Q: What is the target?

A: A bacterial protein containing a DUF3764 domain, possibly shown here as just that domain.

Q: And the site?

A: A patch of helices and neighbouring strands, mixing hydrophobic and polar side chains. All structures and outcomes here are model predictions, untested by experiment.

Q: The target sequence is MEIFFIAKFTCSYNEWKSVYDGDLELRKQFMKDDLVGKVNENTAMIKATITDPEKMEKVMSERIPEIAPKLGLEHEIYTLTKMNNE

The starting binder, a nanobody, is QVQLVESGGGLVQPGGSLRLSCAASGSDRVFAYMGWYRQAPGEQRESVASMLFGVNTNYADSVKGRFTISRDNAKNTVALQMNSLKPEDTAVYYCHAQRLSDDEVEQYWGQGTQVTVSS

Computed backbone of the complex, before any changes:
């Protein structure tokens, strides 16, 4: 399943990205092929293939509360369907 | 089969408080999204408060500062603390939950609980 995240945070982009990059081993449990884009200093976009939706929900529900207060972090989540999927 | 069961509704005076609770039965899975909607007679159902991954809170403007959504991690439940209640808060309150499957976003609704704030 292809998922698109919008990450919004009150910290700097570089601080968010440092935490994001440091969580690679956690993310590998449920996603692959992530593409990360900087929108501005307080917003990032992430597209990824979710390999284990149940694990994603469990891991993120544990990890996000740990880091969100310090980063001011929130997410929006969208599913994606590729129109040129032939 | 997953079922969402609300509790805690009732009749309260203006300025009073209620605490709604919603529990998921029929599944041990964590729901990425849980929240509360309400519907007054003759109105469209509206979002009241929601929580994504246990933190991402969103509140309707009309309830900000008065209502607090929270999650009980141990019991896979979500609660809505409603303070400073007003007659306009009178509605049926519905629990809503979403989770991912391999091919869709699964959506679940409770049957609703009545909240009545009498003037």

How are residues identified?

A: Numbering is sequential along each chain, without an antibody scheme. Edited residues are always the binder's, and the residues they touch are the target's.

Q: The first candidate combines Arg29 to Asn, Phe53 to Ser, Thr57 to Asn and Asp102 to Tyr. What happens?

A: In CDR1, Arg29 touches target Glu54 and forms a salt bridge with Glu57. In CDR2, Phe53 rests against target Met60, Ser61 and Ile77. The other two are peripheral. The predicted loss is large, with no reliable pose. Removing both a charge pair and an aromatic anchor may explain it.

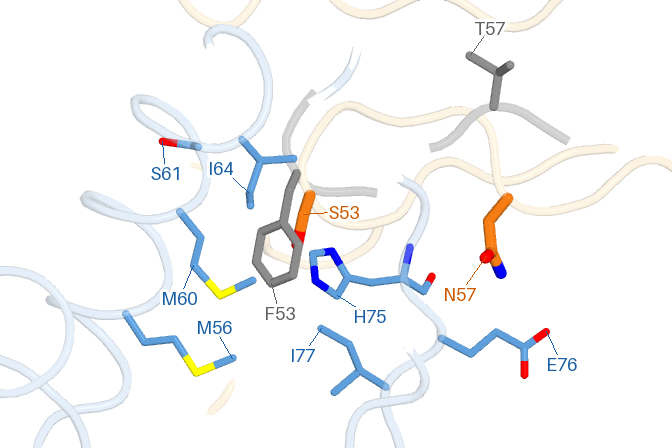
Phe53 to Ser and Thr57 to Asn near target Met60, Ile77 and His75, with old side chains gray, new ones orange and target residues blue. The close-ups each come from a single predicted structure, whose polar contacts are dashed; the description keeps to bonds found in a majority of the models.

Q: What about Gly54 to Asn?

A: This CDR2 glycine makes no lasting contact. The edit is a predicted gain and enters the parent sequence. Asn54 hydrogen-bonds to the backbone of target Ser61, which probably outweighs binder Asn56 slipping off target His75.

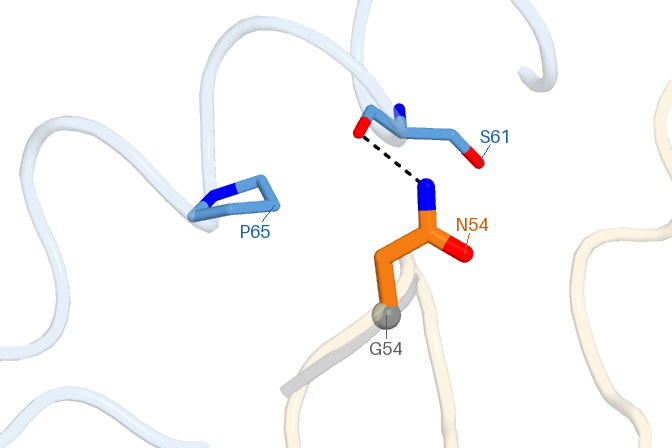
Gly54 to Asn beside target Ser61 and Pro65.

Q: And Leu52 to Tyr, Phe53 to Tyr, Asn54 to Trp and Leu100 to Val?

A: Leu52 touches target His75 and Ile77, Phe53 now covers Met56, Met60, Ile64 and Ile77, and Asn54 bonds to Ser61. In CDR3, Leu100 lies against target Met1, Ile3 and Met56, its backbone bonding to Glu57. The modelled interface deteriorates sharply, leaving the binder's placement uncertain. Added CDR2 bulk may crowd the site.

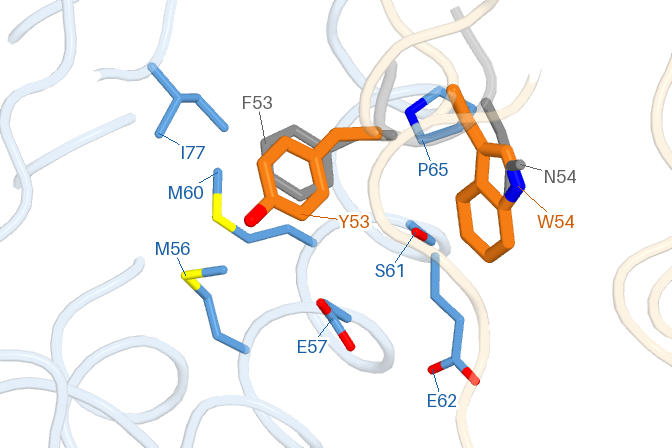
Phe53 to Tyr and Asn54 to Trp, overlaid on the parent pose near target Met60 and Ser61.

Q: How do Ala32 to Tyr, Asp102 to Phe, Asp103 to Val and Val105 to Thr fare?

A: Ala32 in CDR1 meets target Glu57, while the three CDR3 residues skim Met1, Pro53 or Thr79. This is a much poorer predicted binder. Tyr32 still meets Glu57 and Phe102 reaches target Thr51 and Pro53, but binder Phe53 leaves Met56 and Val55 leaves Ala68. Perhaps CDR2 is displaced.

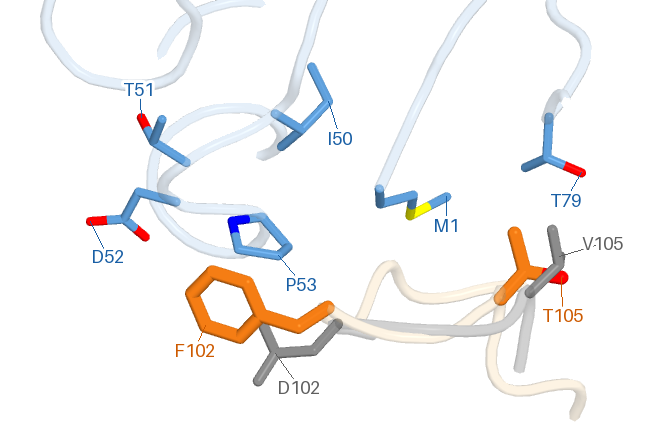
Asp102 to Phe and Val105 to Thr near target Thr51, Pro53 and Thr79.

Q: What comes of Ala32 to Leu, Phe53 to Lys, Arg99 to Ile and Leu100 to Asn?

A: Ala32 touches target Glu57, Arg99 grazes it, and Phe53 and Leu100 cover the target's methionines and isoleucines. The set is predicted to be severely damaging. No dependable pose emerges, plausibly because polar groups suit those greasy surfaces poorly.

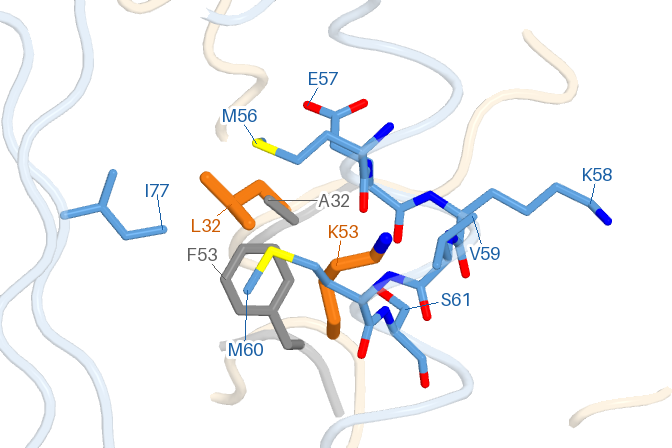
Phe53 to Lys and Ala32 to Leu, overlaid on the parent pose near target Glu57 and Met60.

Q: Consider Val30 to Tyr, Phe53 to Asn and Glu104 to Leu.

A: Val30 brushes target Glu57 and Ser61, Glu104 brushes Met1, and Phe53 fills the patch around Met60. A large predicted loss follows, without a settled pose. The missing ring is the likeliest cause, though it is not isolated.

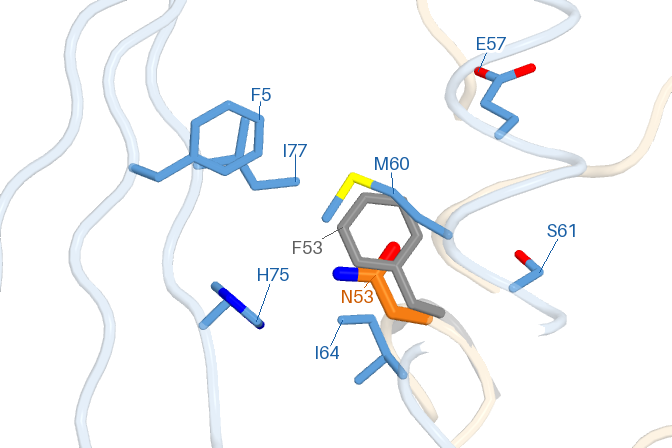
Phe53 to Asn, overlaid on the parent pose near target Met60, Ile64 and Ile77.

Q: What does Ala32 to Leu do alone?

A: Alanine sits against target Glu57. The candidate is a poorer predicted binder. Leucine keeps that contact and binder Phe53 adds target His75, so the contacts do not explain the result.

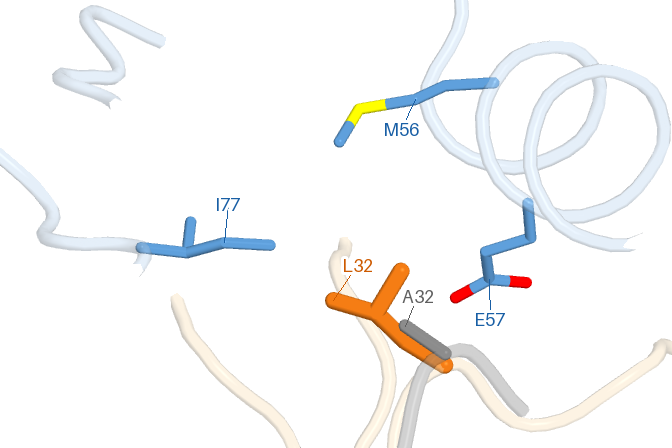
Ala32 to Leu near target Met56, Glu57 and Ile77.

Q: And Arg29 to Tyr, Asn54 to Trp and Asp102 to Tyr?

A: Arg29 pairs with target Glu57, Asn54 bonds to Ser61, and Asp102 skirts Met1 and Pro53. The modelled interface deteriorates greatly, and the pose becomes unreliable. The rings probably cannot reproduce the salt bridge and hydrogen bond.

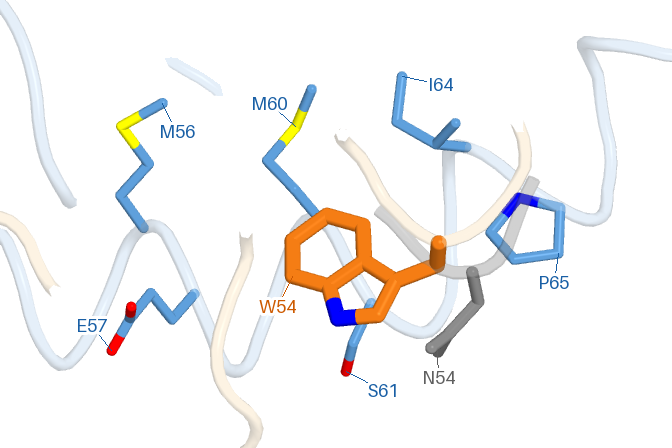
Asn54 to Trp near target Ser61, Ile64 and Pro65.

Q: What about Phe53 to Leu, Asn54 to His and Asp103 to Val?

A: Phe53 covers the patch around target Met60, Asn54 bonds to Ser61, and Asp103 grazes Met1. The predicted loss is large, with no convincing placement. Leucine is hydrophobic but may cover too little, and histidine may miss the bond.

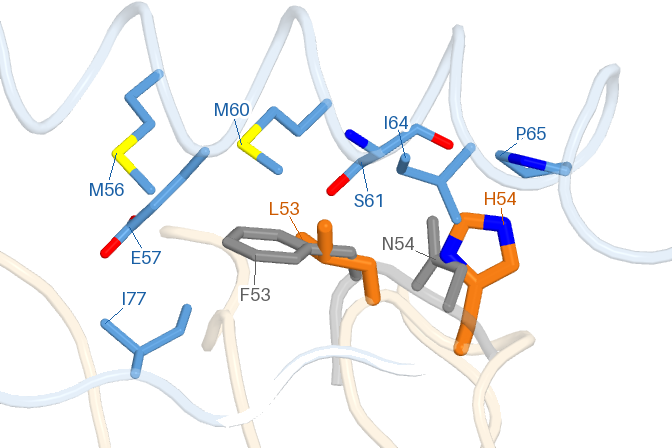
Phe53 to Leu and Asn54 to His near target Met60 and Ser61.

Q: Suppose Arg29 to Asn, Phe53 to Leu and Leu100 to Trp come together.

A: These positions hold target Glu57, Met60 and Ile3 respectively, among others. The result is a far poorer predicted binder, lacking a trustworthy pose. Disturbing an anchor in every loop probably leaves too little intact.

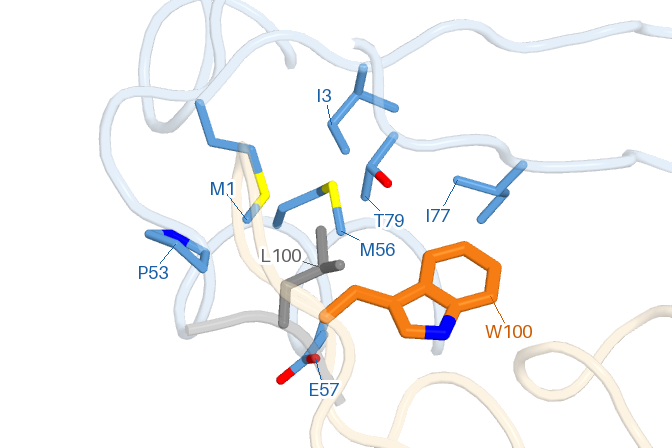
Leu100 to Trp, overlaid on the parent pose near target Met1, Ile3 and Met56.

Q: How about Val30 to His, Phe53 to Asn, Leu100 to Tyr and Ser101 to Asn?

A: Phe53 and Leu100 supply hydrophobic contact, while Val30 skims target Glu57 and Ser61, and Ser101 skims Met1 and Pro53. The combination is predicted to be very damaging, and no clear pose forms. Altered fit at both hydrophobic anchors could be responsible.

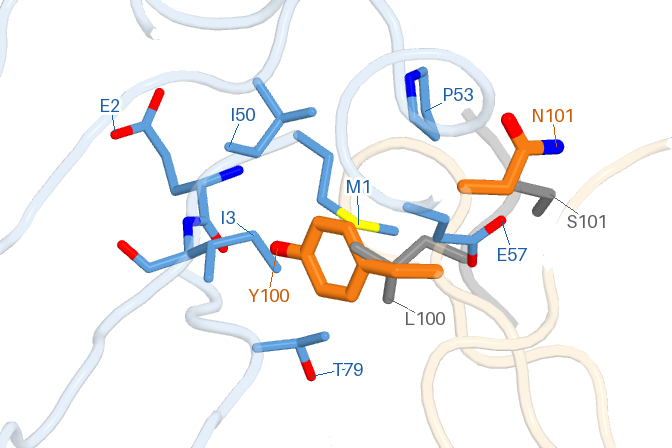
Leu100 to Tyr and Ser101 to Asn, overlaid on the parent pose near target Met1, Ile3 and Pro53.

Q: And Ser101 to Pro?

A: The serine only brushes target Met1 and Pro53. The predicted loss is large, and the binder cannot be placed reliably. Proline restricts the backbone and removes its amide hydrogen, which may distort the loop beside binder Leu100.

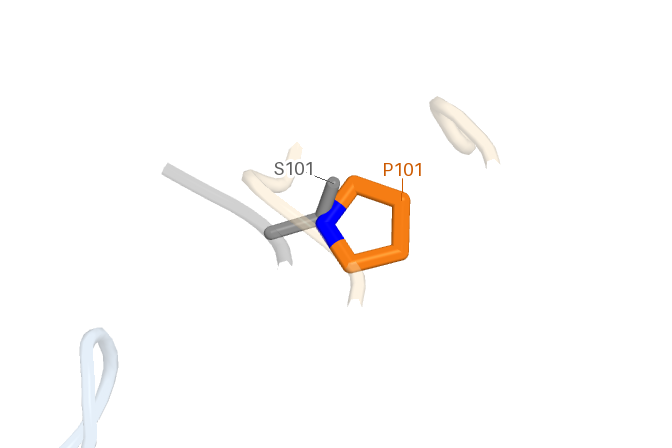
Ser101 to Pro, with no target residue close enough to draw.

Q: What follows from Asp28 to Thr, Ala32 to Leu, Asn56 to Gln and Asn58 to Lys?

A: Only Ala32 has a steady contact, with target Glu57. The modelled interface improves, and all four edits enter the parent sequence. Gln56 touches target Glu74 and His75 and bonds to the His75 backbone. Binder Phe53 trades Met56 for His75, which Leu52 releases. Leu32 stays on Glu57, while Thr28 and Lys58 remain unengaged. Glutamine's reach may help, but no variant isolates it.

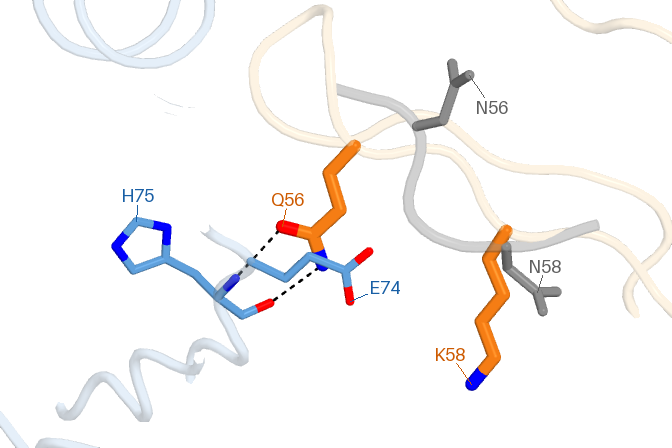
Asn56 to Gln and Asn58 to Lys near target Glu74 and His75.

Q: What about Leu32 to Arg, Arg99 to Lys and Ser101 to Phe?

A: Leu32 touches target Glu57, Arg99 grazes it, and Ser101 skirts Met1 and Pro53. This is a much poorer predicted binder, with no firm pose. Arginine could complement the glutamate, but it or the phenylalanine may lack room.

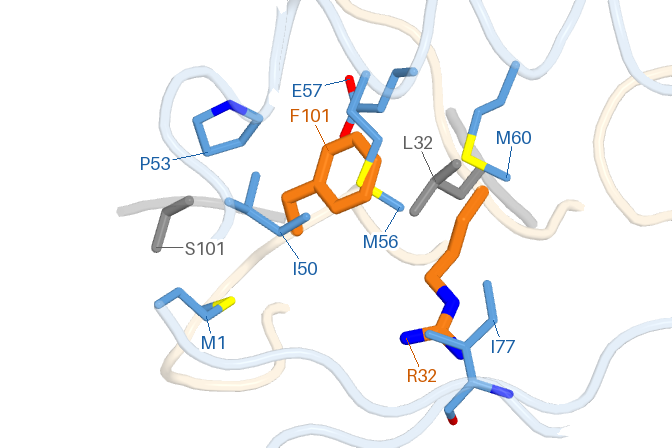
Ser101 to Phe and Leu32 to Arg, overlaid on the parent pose near target Pro53 and Glu57.

Q: And Tyr33 to Ser, Ser101 to Gly and Asp102 to Ser?

A: Tyr33 has no persistent contact, and the other two skim target Met1 and Pro53. The edits are predicted to be advantageous and join the parent sequence. The new residues contribute little directly, but binder Leu100 gains target Pro53. Smaller side chains may let CDR3 settle closer.

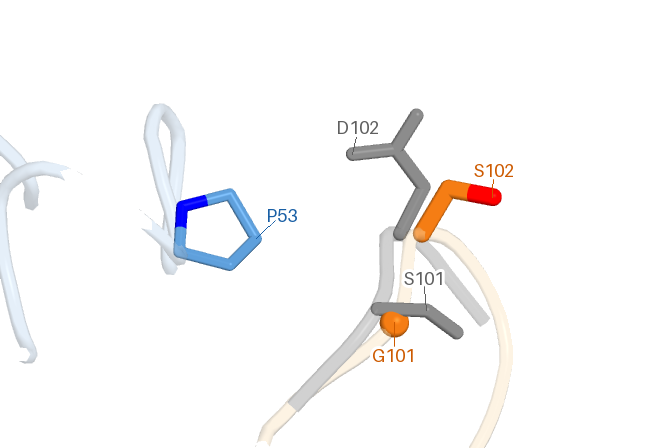
Ser101 to Gly and Asp102 to Ser near target Pro53.

Q: How do Phe31 to Tyr, Leu32 to Phe, Leu100 to Val and Val105 to Pro fare?

A: Leu32 now touches target Met56 and Glu57, and Leu100 spans Met1, Ile3, Ile50, Pro53 and Met56. Phe31 brushes Ser61, and Val105 brushes Met1 and Thr79. The modelled interface deteriorates markedly. Phe32 trades Met56 for Ile77, Pro105 contacts Met1 and Thr79 more fully, and Tyr31 stays marginal. Val100 keeps its backbone bond but loses Ile3 and Ile50, suggesting it is too short.

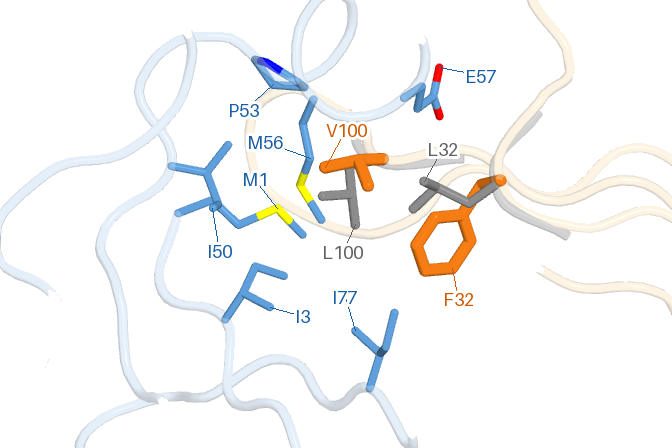
Leu100 to Val and Leu32 to Phe near target Ile3, Ile50 and Glu57.

Q: Which design is best overall?

A: The parent sequence containing Thr28, Leu32, Ser33, Asn54, Gln56, Lys58, Gly101 and Ser102. It is a far better predicted binder than the start, though its interface is modelled with only moderate confidence.

Its sequence is QVQLVESGGGLVQPGGSLRLSCAASGSTRVFLSMGWYRQAPGEQRESVASMLFNVQTKYADSVKGRFTISRDNAKNTVALQMNSLKPEDTAVYYCHAQRLGSDEVEQYWGQGTQVTVSS

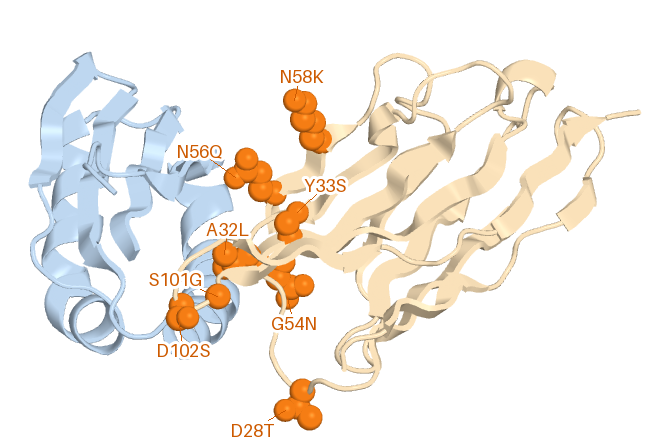
The final complex, with the target pale blue, the binder pale orange and changed side chains as orange spheres.

Q: What does this target want from a binder?

A: The predictions favor two hydrophobic anchors: Phe53 against target Met60, Ile64, His75 and Ile77, and Leu100 against target Met1, Ile3, Ile50, Pro53 and Met56. Binder Leu52 and Val55 extend that coverage. Target Glu57 pairs with the positive Arg29 and bonds to the Leu100 backbone, while amides at binder positions 54 and 56 can reach the target's backbone. Leu32 is unfavorable alone and is retained only alongside other edits.

The predictions also favor small residues at binder positions 101 and 102, and argue against proline at 101. They discourage rings at 54 and replacing Arg29, Phe53 or Leu100, although that evidence comes entirely from combined edits.